# Tuning a nanobody against a Methylacidiphilum A/B barrel protein

The target is a stress-response A/B barrel domain-containing protein from Methylacidiphilum.

Target sequence, possibly one domain of the protein: MIHHICLLSSPKAASPEQIDNLMIETRLRLLKIPEVMNLRVGKSVNSNNSYFFFFSFDVDSLEKLELVKQTAYYYQFEKQVLSSLSALKTEYDFEMEPKKETD

Starting nanobody: QVQLQESGGGLVQAGESLRLSCAASGGTSSIFDMGWFRQAPGKEREFVASISILLGSTYAMDFVKGRFTISRDNSKNTLYLQMNSLKPEDTAVYYCAAQSYDGGTDPNNPYDYWGQGTQVTVSS

The predicted pose of the binder on its target:
């Protein structure tokens, strides 16, 4: 299981309304992608964070992550998000610990 | 149910401009993205441009970038496509489409609702 994390920074401050709409839009678009599991979306709670927004999800493998990135849903989301924010996306991929339980 | 109706198509000469409109009606509160597609005779339908309802951000394909501008009237459920510097290659039926949060999950096509299309013909 790979955990994919995306952090967004921007040279300009987004309004609280823009950030709330971004949280909604991220969920609306990414939840349509079947390989995306455990989607999390968050906004910064203080002014000292280098990033104002993040999203993260799990995928079964790096190959599945590439399938996610090739979907029309992810491509349009990335274009809409990037064009809206003039933002820099910083990505991290982590291998998750195995579950101890079998359910 | 969301209904989409295009208008503004017609016959123009190369280099001229047209503005397409798409009126949305019905359960439009669930729409979060609207876009334009086009289909030339004998070709597959292709994406042209889209706009996010919540963010107002736009995206257009490179083959129309700088010539076509997508916009939306915030006070109306009306989508526009301003087409400038038209070329004979732009001749196609143009379709309005919308994405809804309560729509389907087709991995190959995010757009749930479609208009009937409007013909644009650009003569040389």
């Amino acid at each position: 299981m790979i955990h994919h994390i995306c952090l967004l920074s921007s040279p300009k401050a987004a309004s609280p309304e823009q950030i709330d709409n971004l949280m909604i839009e991220t969920r609306l678009r990414l939840l349509k992608i079947p390989e995306v599991m455990n989607l999390r979306v968050g906004k910064s709670v203080n002014s000292n964070n280098s990033y104002f927004f993040f999203f993260s999800f799990d995928v079964d493998s790096l190959e599945k992550l590439e399938l996610v990135k090739q979907t029309a849903y992810y491509y349009q989301f990335e274009k809409q998000v990037l064009s809206s924010l003039s933002a820099l996306k910083t990505e991290y991929d982590f291998e998750m610990e195995p579950k101890k339980e079998t359910d | 149910q969301v209904q989409l109706q295009e208008s503004g198509g017609g016959l123009v000469q190369a280099g001229e401009s047209l503005r397409l409109s798409c009126a949305a009606s019905g359960g439009t509160s669930s729409i979060f993205d609207m876009g334009w597609f086009r289909q030339a005779p004998g070709k597959e339908r292709e994406f042209v441009a889209s706009i996010s309802i919540l963010l107002g951000s736009t995206y257009a394909m490179d083959f129309v970038k700088g010539r076509f501008t997508i916009s939306r009237d915030n006070s109306k459920n009306t989508l526009y496509l301003q087409m400038n510097s038209l070329k004979p290659e732009d001749t196609a039926v143009y379709y309005c489409a919308a994405q809804s949060y309560d729509g389907g999950t087709d991995p190959n096509n995010p757009y749930d609702y479609w208009g009937q299309g409007t013909q644009v013909t650009v003569s040389s």

The site is mostly helical. One stretch of the target, Q18 to K32, mixes hydrophobic L22, I24 and L28 with charged E25, R29 and K32. Another, T71 to L85, includes Y73, Q76, Q80 and S84. Numbering is sequential along each chain and follows no antibody scheme.

Every structure and binding effect here is computed rather than measured. Each variant is made from, and compared with, the working design, meaning the best one so far.

## F32S/S57A

What happens to binding if we go with F32S/S57A?

Prediction: It gets much weaker. In the working design, F32 of CDR1 rests against target L28 and R29, while S57 of CDR2 hydrogen-bonds to the target's Q80 backbone and touches S84. The variant cannot be placed reliably on the target. Losing the aromatic ring, the hydroxyl or both could be responsible.

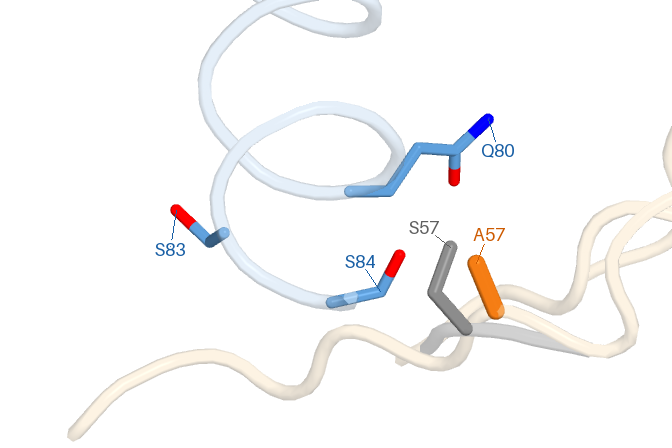
S57A near target Q80, S83 and S84, with the old side chain gray, the new one orange and target residues blue. Only one of the repeated predictions is pictured each time, with dashes for its possible hydrogen bonds; a bond that most other predictions lack is treated as absent in the text.

## L54K

What is the net effect of L54K on binding?

Prediction: A net loss. L54 in CDR2 packs against target N21 and I24, and its backbone hydrogen-bonds to N21. Lysine only grazes N21 and E25. A nearby opposite charge apparently does not repay the lost packing.

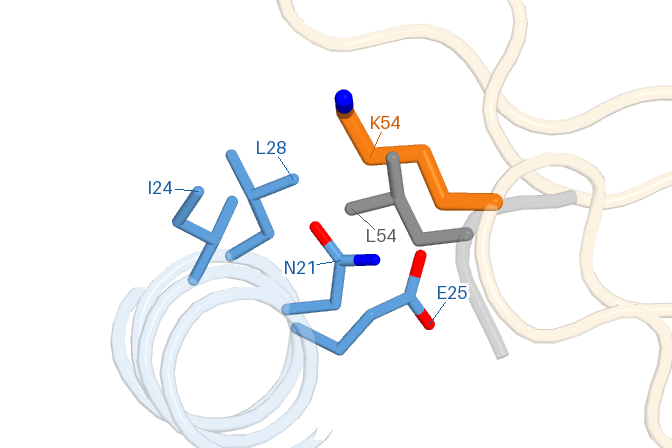
L54K beside target N21, I24, E25 and L28.

## S57G/G103A

Is binding diminished in the S57G/G103A variant?

Prediction: No, it is about the same. G57 gives up serine's hold on target Q80 and S84, while A103 in CDR3 gains a backbone hydrogen bond to target K32. The effects may cancel, or each may be small. We keep the starting design.

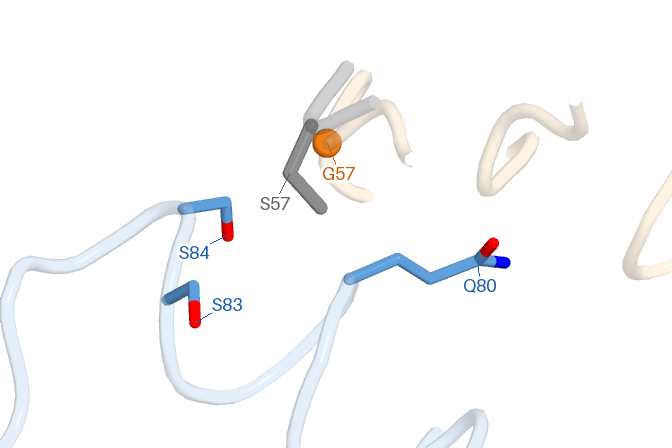
S57G with target Q80, S83 and S84.

## S52E

What happens to binding with S52E?

Prediction: It weakens. S52 in CDR2 hydrogen-bonds to target E25. Glutamate instead brings a negative charge close to that acid, and probably repels it. Contacts shift elsewhere too, with binder Y59 losing its hydrogen bond to target Y75.

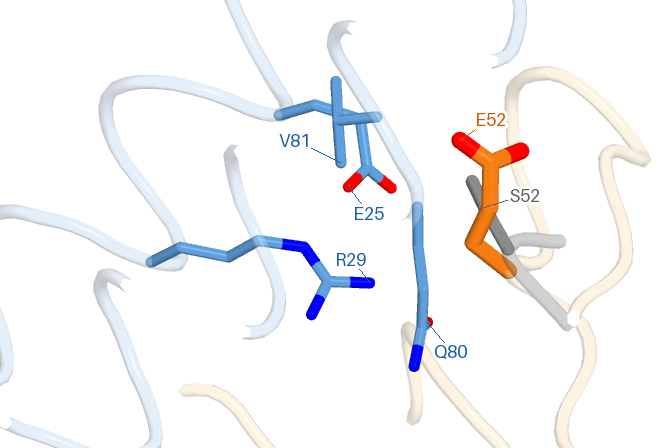
S52E among target E25, R29, Q80 and V81.

## Y59E/Q99H

What is the net effect of altering the working design to Y59E/Q99H?

Prediction: A large loss in binding. Y59 in CDR2 hydrogen-bonds to target Y75 and lies against K79, and Q99 in CDR3 hydrogen-bonds to target Q76. With both replaced, no dependable complex emerges, so we can neither read the new contacts nor divide the blame.

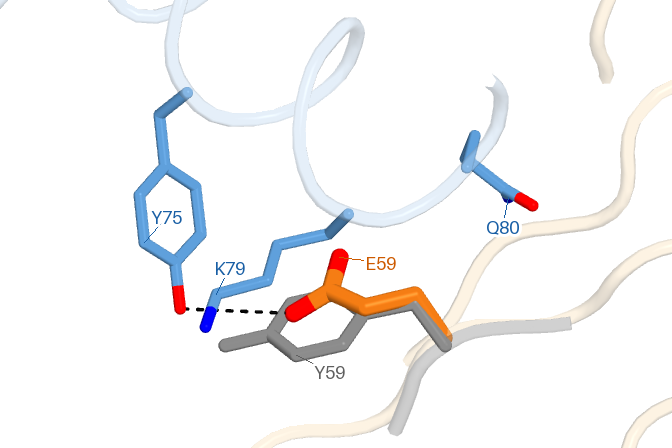
Y59E near target Y75, K79 and Q80.

## Y59F

Does Y59F diminish binding?

Prediction: No, it enhances it. Removing the hydroxyl ends the hydrogen bond to target Y75, but the ring now packs against Y75 as well as K79. The backbone of binder S50 also gains a bond to target Q80, while that of G104 loses its bond to K32. The ring seems more useful here than the hydroxyl. Y59F becomes the working design.

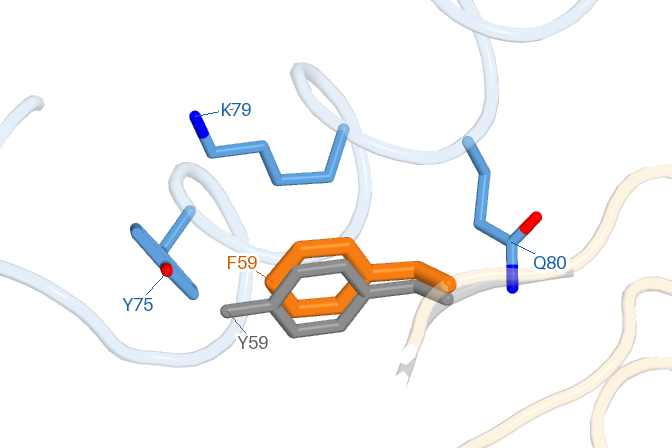
Y59F near target Y75, K79 and Q80.

## L55Q

What happens to binding if we choose L55Q?

Prediction: It gets weaker. L55 in CDR2 nestles among target N21, L22, E25 and S84, bridging both stretches of the site. Glutamine hydrogen-bonds to the target's Q18 backbone but packs only against N21. The polar bond appears a poor trade for leucine's broad nonpolar contact.

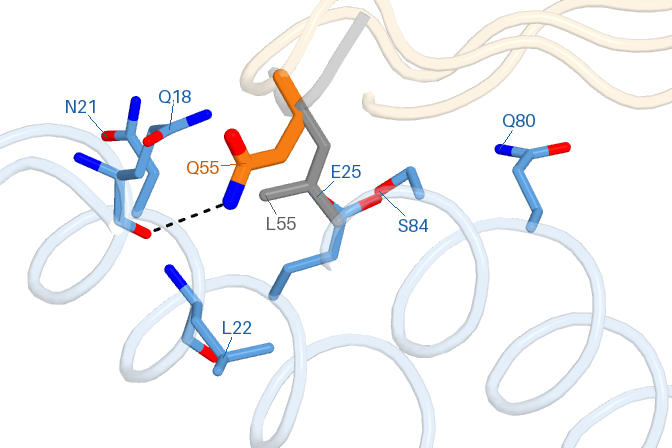
L55Q among target Q18, N21, L22, E25, Q80 and S84.

## N108E

What net effect does N108E have on binding?

Prediction: Essentially none. Either residue at this CDR3 position merely brushes target A72, so the added charge probably has little to act on. The mutation is not kept.

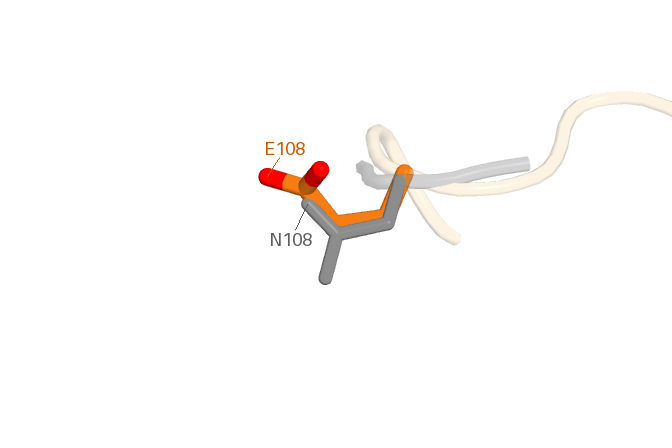
N108E, with no target residue close enough to draw.

## S52P

Is binding diminished in the S52P variant?

Prediction: Yes. Proline has no hydroxyl to offer target E25 and makes only faint contact with E25 and R29. Binder S50, S57 and T58 also lose hydrogen bonds to target Q80 or S83, which suggests that the rigid ring disturbs CDR2. Like glutamate, proline removes the hydrogen-bond donor facing E25.

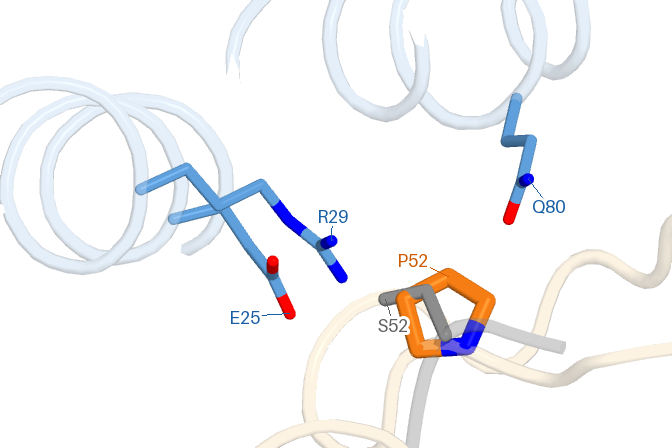
S52P beside target E25, R29 and Q80.

## T105G/Y111F

What happens to binding with T105G/Y111F?

Prediction: It gets much weaker. In CDR3, position 105 scarcely reaches target Y73 before or after. Y111 hydrogen-bonds to and packs against target Q76, whereas F111 holds no lasting contact, and binder Q99 loses its bond to Q76 as well. The missing tyrosine hydroxyl is a plausible cause, but glycine could also loosen the loop, and neither mutation is tested alone.

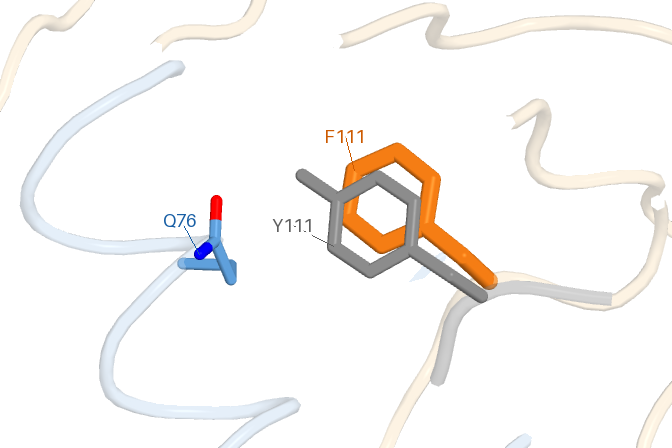
Y111F beside target Q76.

## P110N

What is the net effect on binding when we introduce P110N?

Prediction: A net loss. P110 in CDR3 sits against target A72 and Y73. Asparagine keeps that packing and adds a hydrogen bond to target Q76, so the local contacts do not explain the result. Proline may help hold the loop's shape, and CDR2's bonds to the target also rearrange.

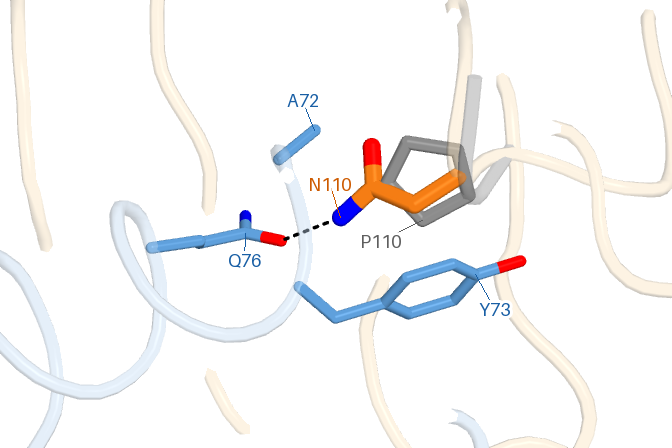
P110N with target A72, Y73 and Q76.

## D33R/D106L

Does D33R/D106L diminish binding?

Prediction: Yes, greatly. D33 in CDR1 forms a salt bridge with target R29, and D106 in CDR3 bonds through its backbone to target Y73. The variant has no trustworthy binding arrangement. Arginine facing arginine would plausibly turn attraction into repulsion, though D106L may contribute.

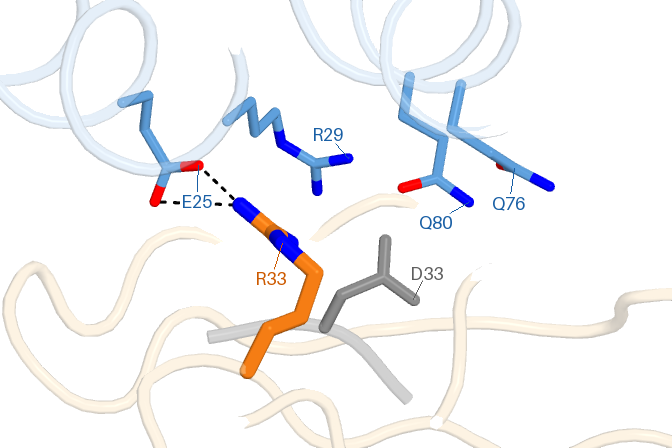
D33R near target E25, R29, Q76 and Q80.

## S100E/P110L

What happens to binding if we go with S100E/P110L?

Prediction: It weakens. In CDR3, position 100 loses its backbone hydrogen bond to target K32. L110 touches target A72 and Y73 as proline does, but neighboring Y111 stops packing against target Q76. This variant alone cannot separate the mutations.

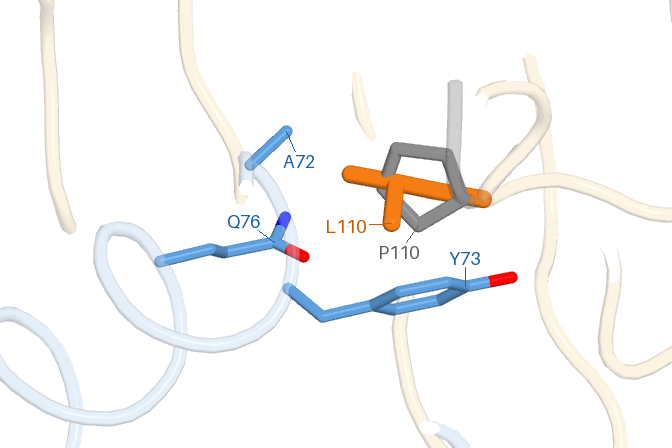
P110L with target A72, Y73 and Q76.

## S100E

What is the net effect of S100E by itself?

Prediction: No real change in binding, and the working design stays. E100 retains the bond to target K32, which uses the binder's backbone and so need not depend on serine. This points to P110L, alone or in combination, as the source of the previous loss, and fits a shaping role for proline.

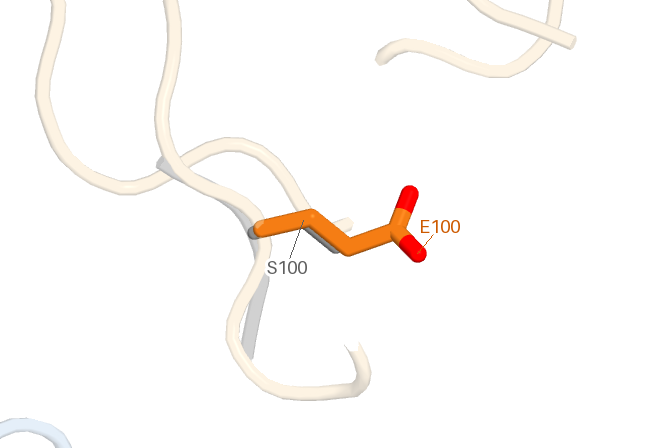
S100E, with no target residue near enough to show.

## S50M/S57T

Is binding diminished in the S50M/S57T variant?

Prediction: No, it is enhanced. In CDR2, M50 replaces hydrogen bonding to target Q80 with packing. T57 also gives up bonding to Q80, and instead hydrogen-bonds to target S84 while still resting against it. Framework F47 now meets target Q80, and binder L54 and L55 gain contact with E25 and L85 respectively, although F59 leaves Y75 and K79.

Broader packing seems to outweigh the lost polar bonds, but the credit belongs to the pair. Both mutations join Y59F in the working design.

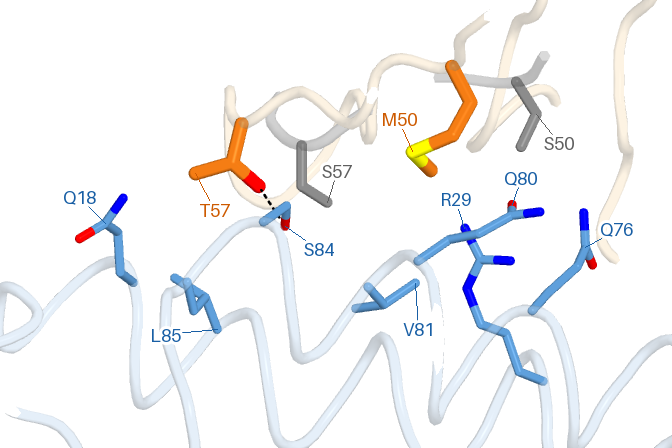
S50M/S57T among target Q18, R29, Q76, Q80, V81, S84 and L85.

## L55Q revisited

What happens to binding if we make L55Q in this background?

Prediction: It gets much weaker. Binder L55 now lies against target Q18, N21, L22, E25 and L85. Glutamine again bonds to the Q18 backbone but packs only against L85. The penalty is larger than before, perhaps because there is more packing to lose.

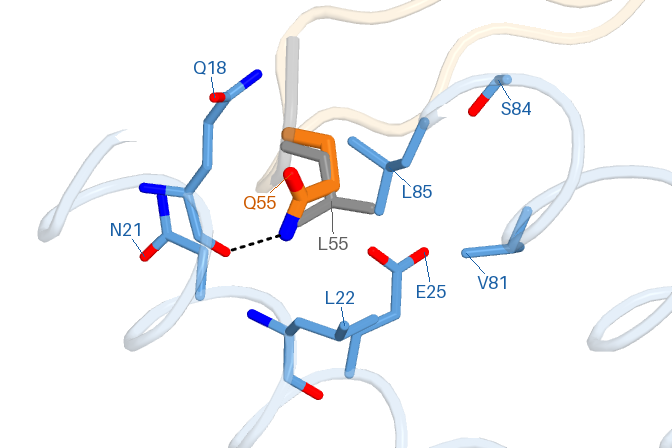
L55Q among target Q18, N21, L22, E25, V81, S84 and L85.

## Q99N

What net effect does Q99N have on binding?

Prediction: A large loss. Asparagine carries the same amide on a chain one carbon shorter, apparently too short to hydrogen-bond to target Q76. Elsewhere in CDR3, Y101 and G103 lose backbone bonds to target K32, and P110 comes away from Y73. Q99 may therefore help position the whole loop.

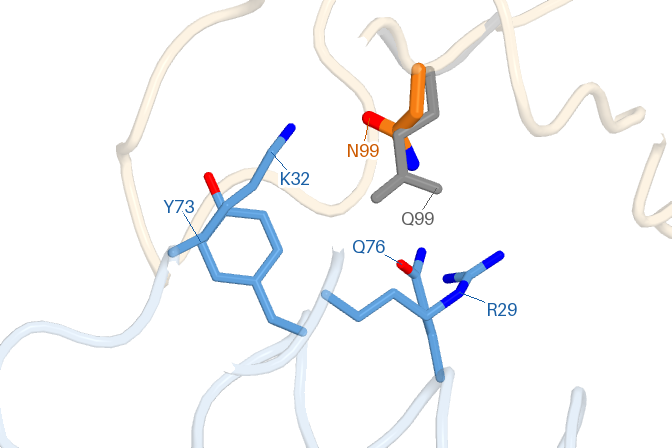
Q99N near target R29, K32, Y73 and Q76.

## T58N

Does T58N diminish binding?

Prediction: No, it is roughly unchanged. Both residues at this CDR2 position only skim target S84. Binder S100 and Y101 lose backbone bonds to target K32 at no evident cost, so those bonds may be dispensable. We leave the mutation out.

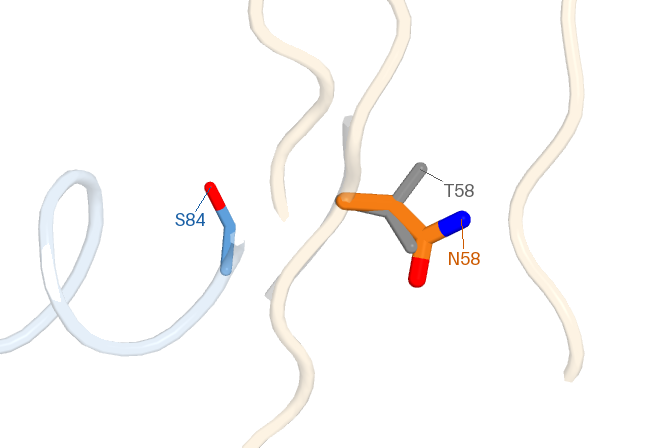
T58N beside target S84.

## D33R/Y111W

What happens to binding with D33R/Y111W?

Prediction: It gets much weaker. The variant removes the acid that pairs with target R29 and swaps the tyrosine that bonds to target Q76 for a bulkier ring. No reliable complex is found. Charge repulsion would fit both variants containing D33R, but that mutation is never tested alone.

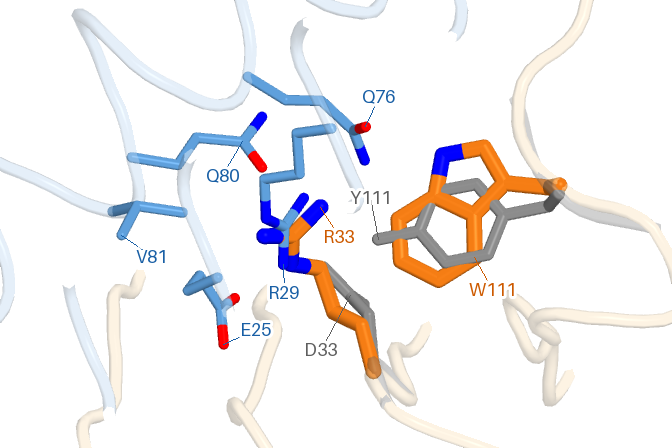
D33R/Y111W laid onto the earlier design's pose, with target E25, R29, Q76, Q80 and V81.

## What this target wants from a binder

The best design overall is S50M/S57T/Y59F. It is predicted to bind far better than the start, and its interface is modelled with confidence.

Final sequence: QVQLQESGGGLVQAGESLRLSCAASGGTSSIFDMGWFRQAPGKEREFVAMISILLGTTFAMDFVKGRFTISRDNSKNTLYLQMNSLKPEDTAVYYCAAQSYDGGTDPNNPYDYWGQGTQVTVSS

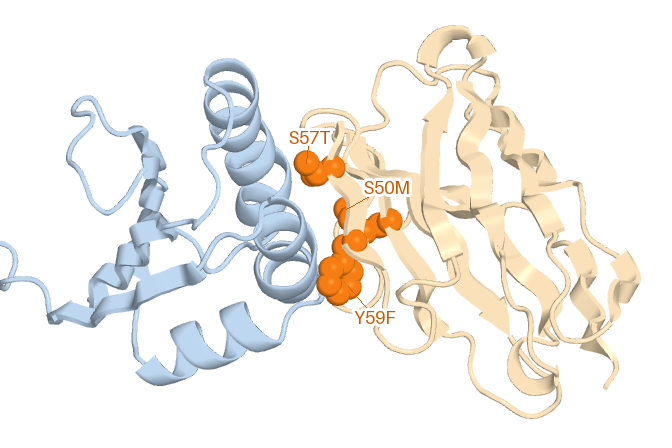
The whole final complex, with the target pale blue, the binder pale orange and side chains that differ from the start as orange spheres.

The predictions favor nonpolar packing from CDR2. Leucines at binder positions 54 and 55 cover the target helix around N21 to E25, with L55 reaching across to L85. Phenylalanine is preferred at 59, as is the pairing of methionine at 50 with threonine at 57. Together these cover target Q80, S83 and S84, showing that polar target residues can serve as packing surfaces. In CDR1, aromatic F32 lies on target L28 and R29.

The favored polar contacts are specific: a small hydrogen-bond donor at binder position 52 for target E25, and full-length glutamine at 99 for Q76. An acid at 33 for R29 and tyrosine at 111 for Q76 also look valuable, although the evidence for them, as for F32, comes from paired mutations. Proline is preferred at 110, against target A72 and Y73. Binder positions 58, 100 and 108, which make marginal or backbone contacts, tolerate the single mutations tried.

The predictions argue against placing like charges opposite target E25 or R29, putting polar side chains in place of the CDR2 leucines, introducing proline at 52 or shortening Q99. They also give little reason to chase a new hydrogen bond at the expense of existing packing.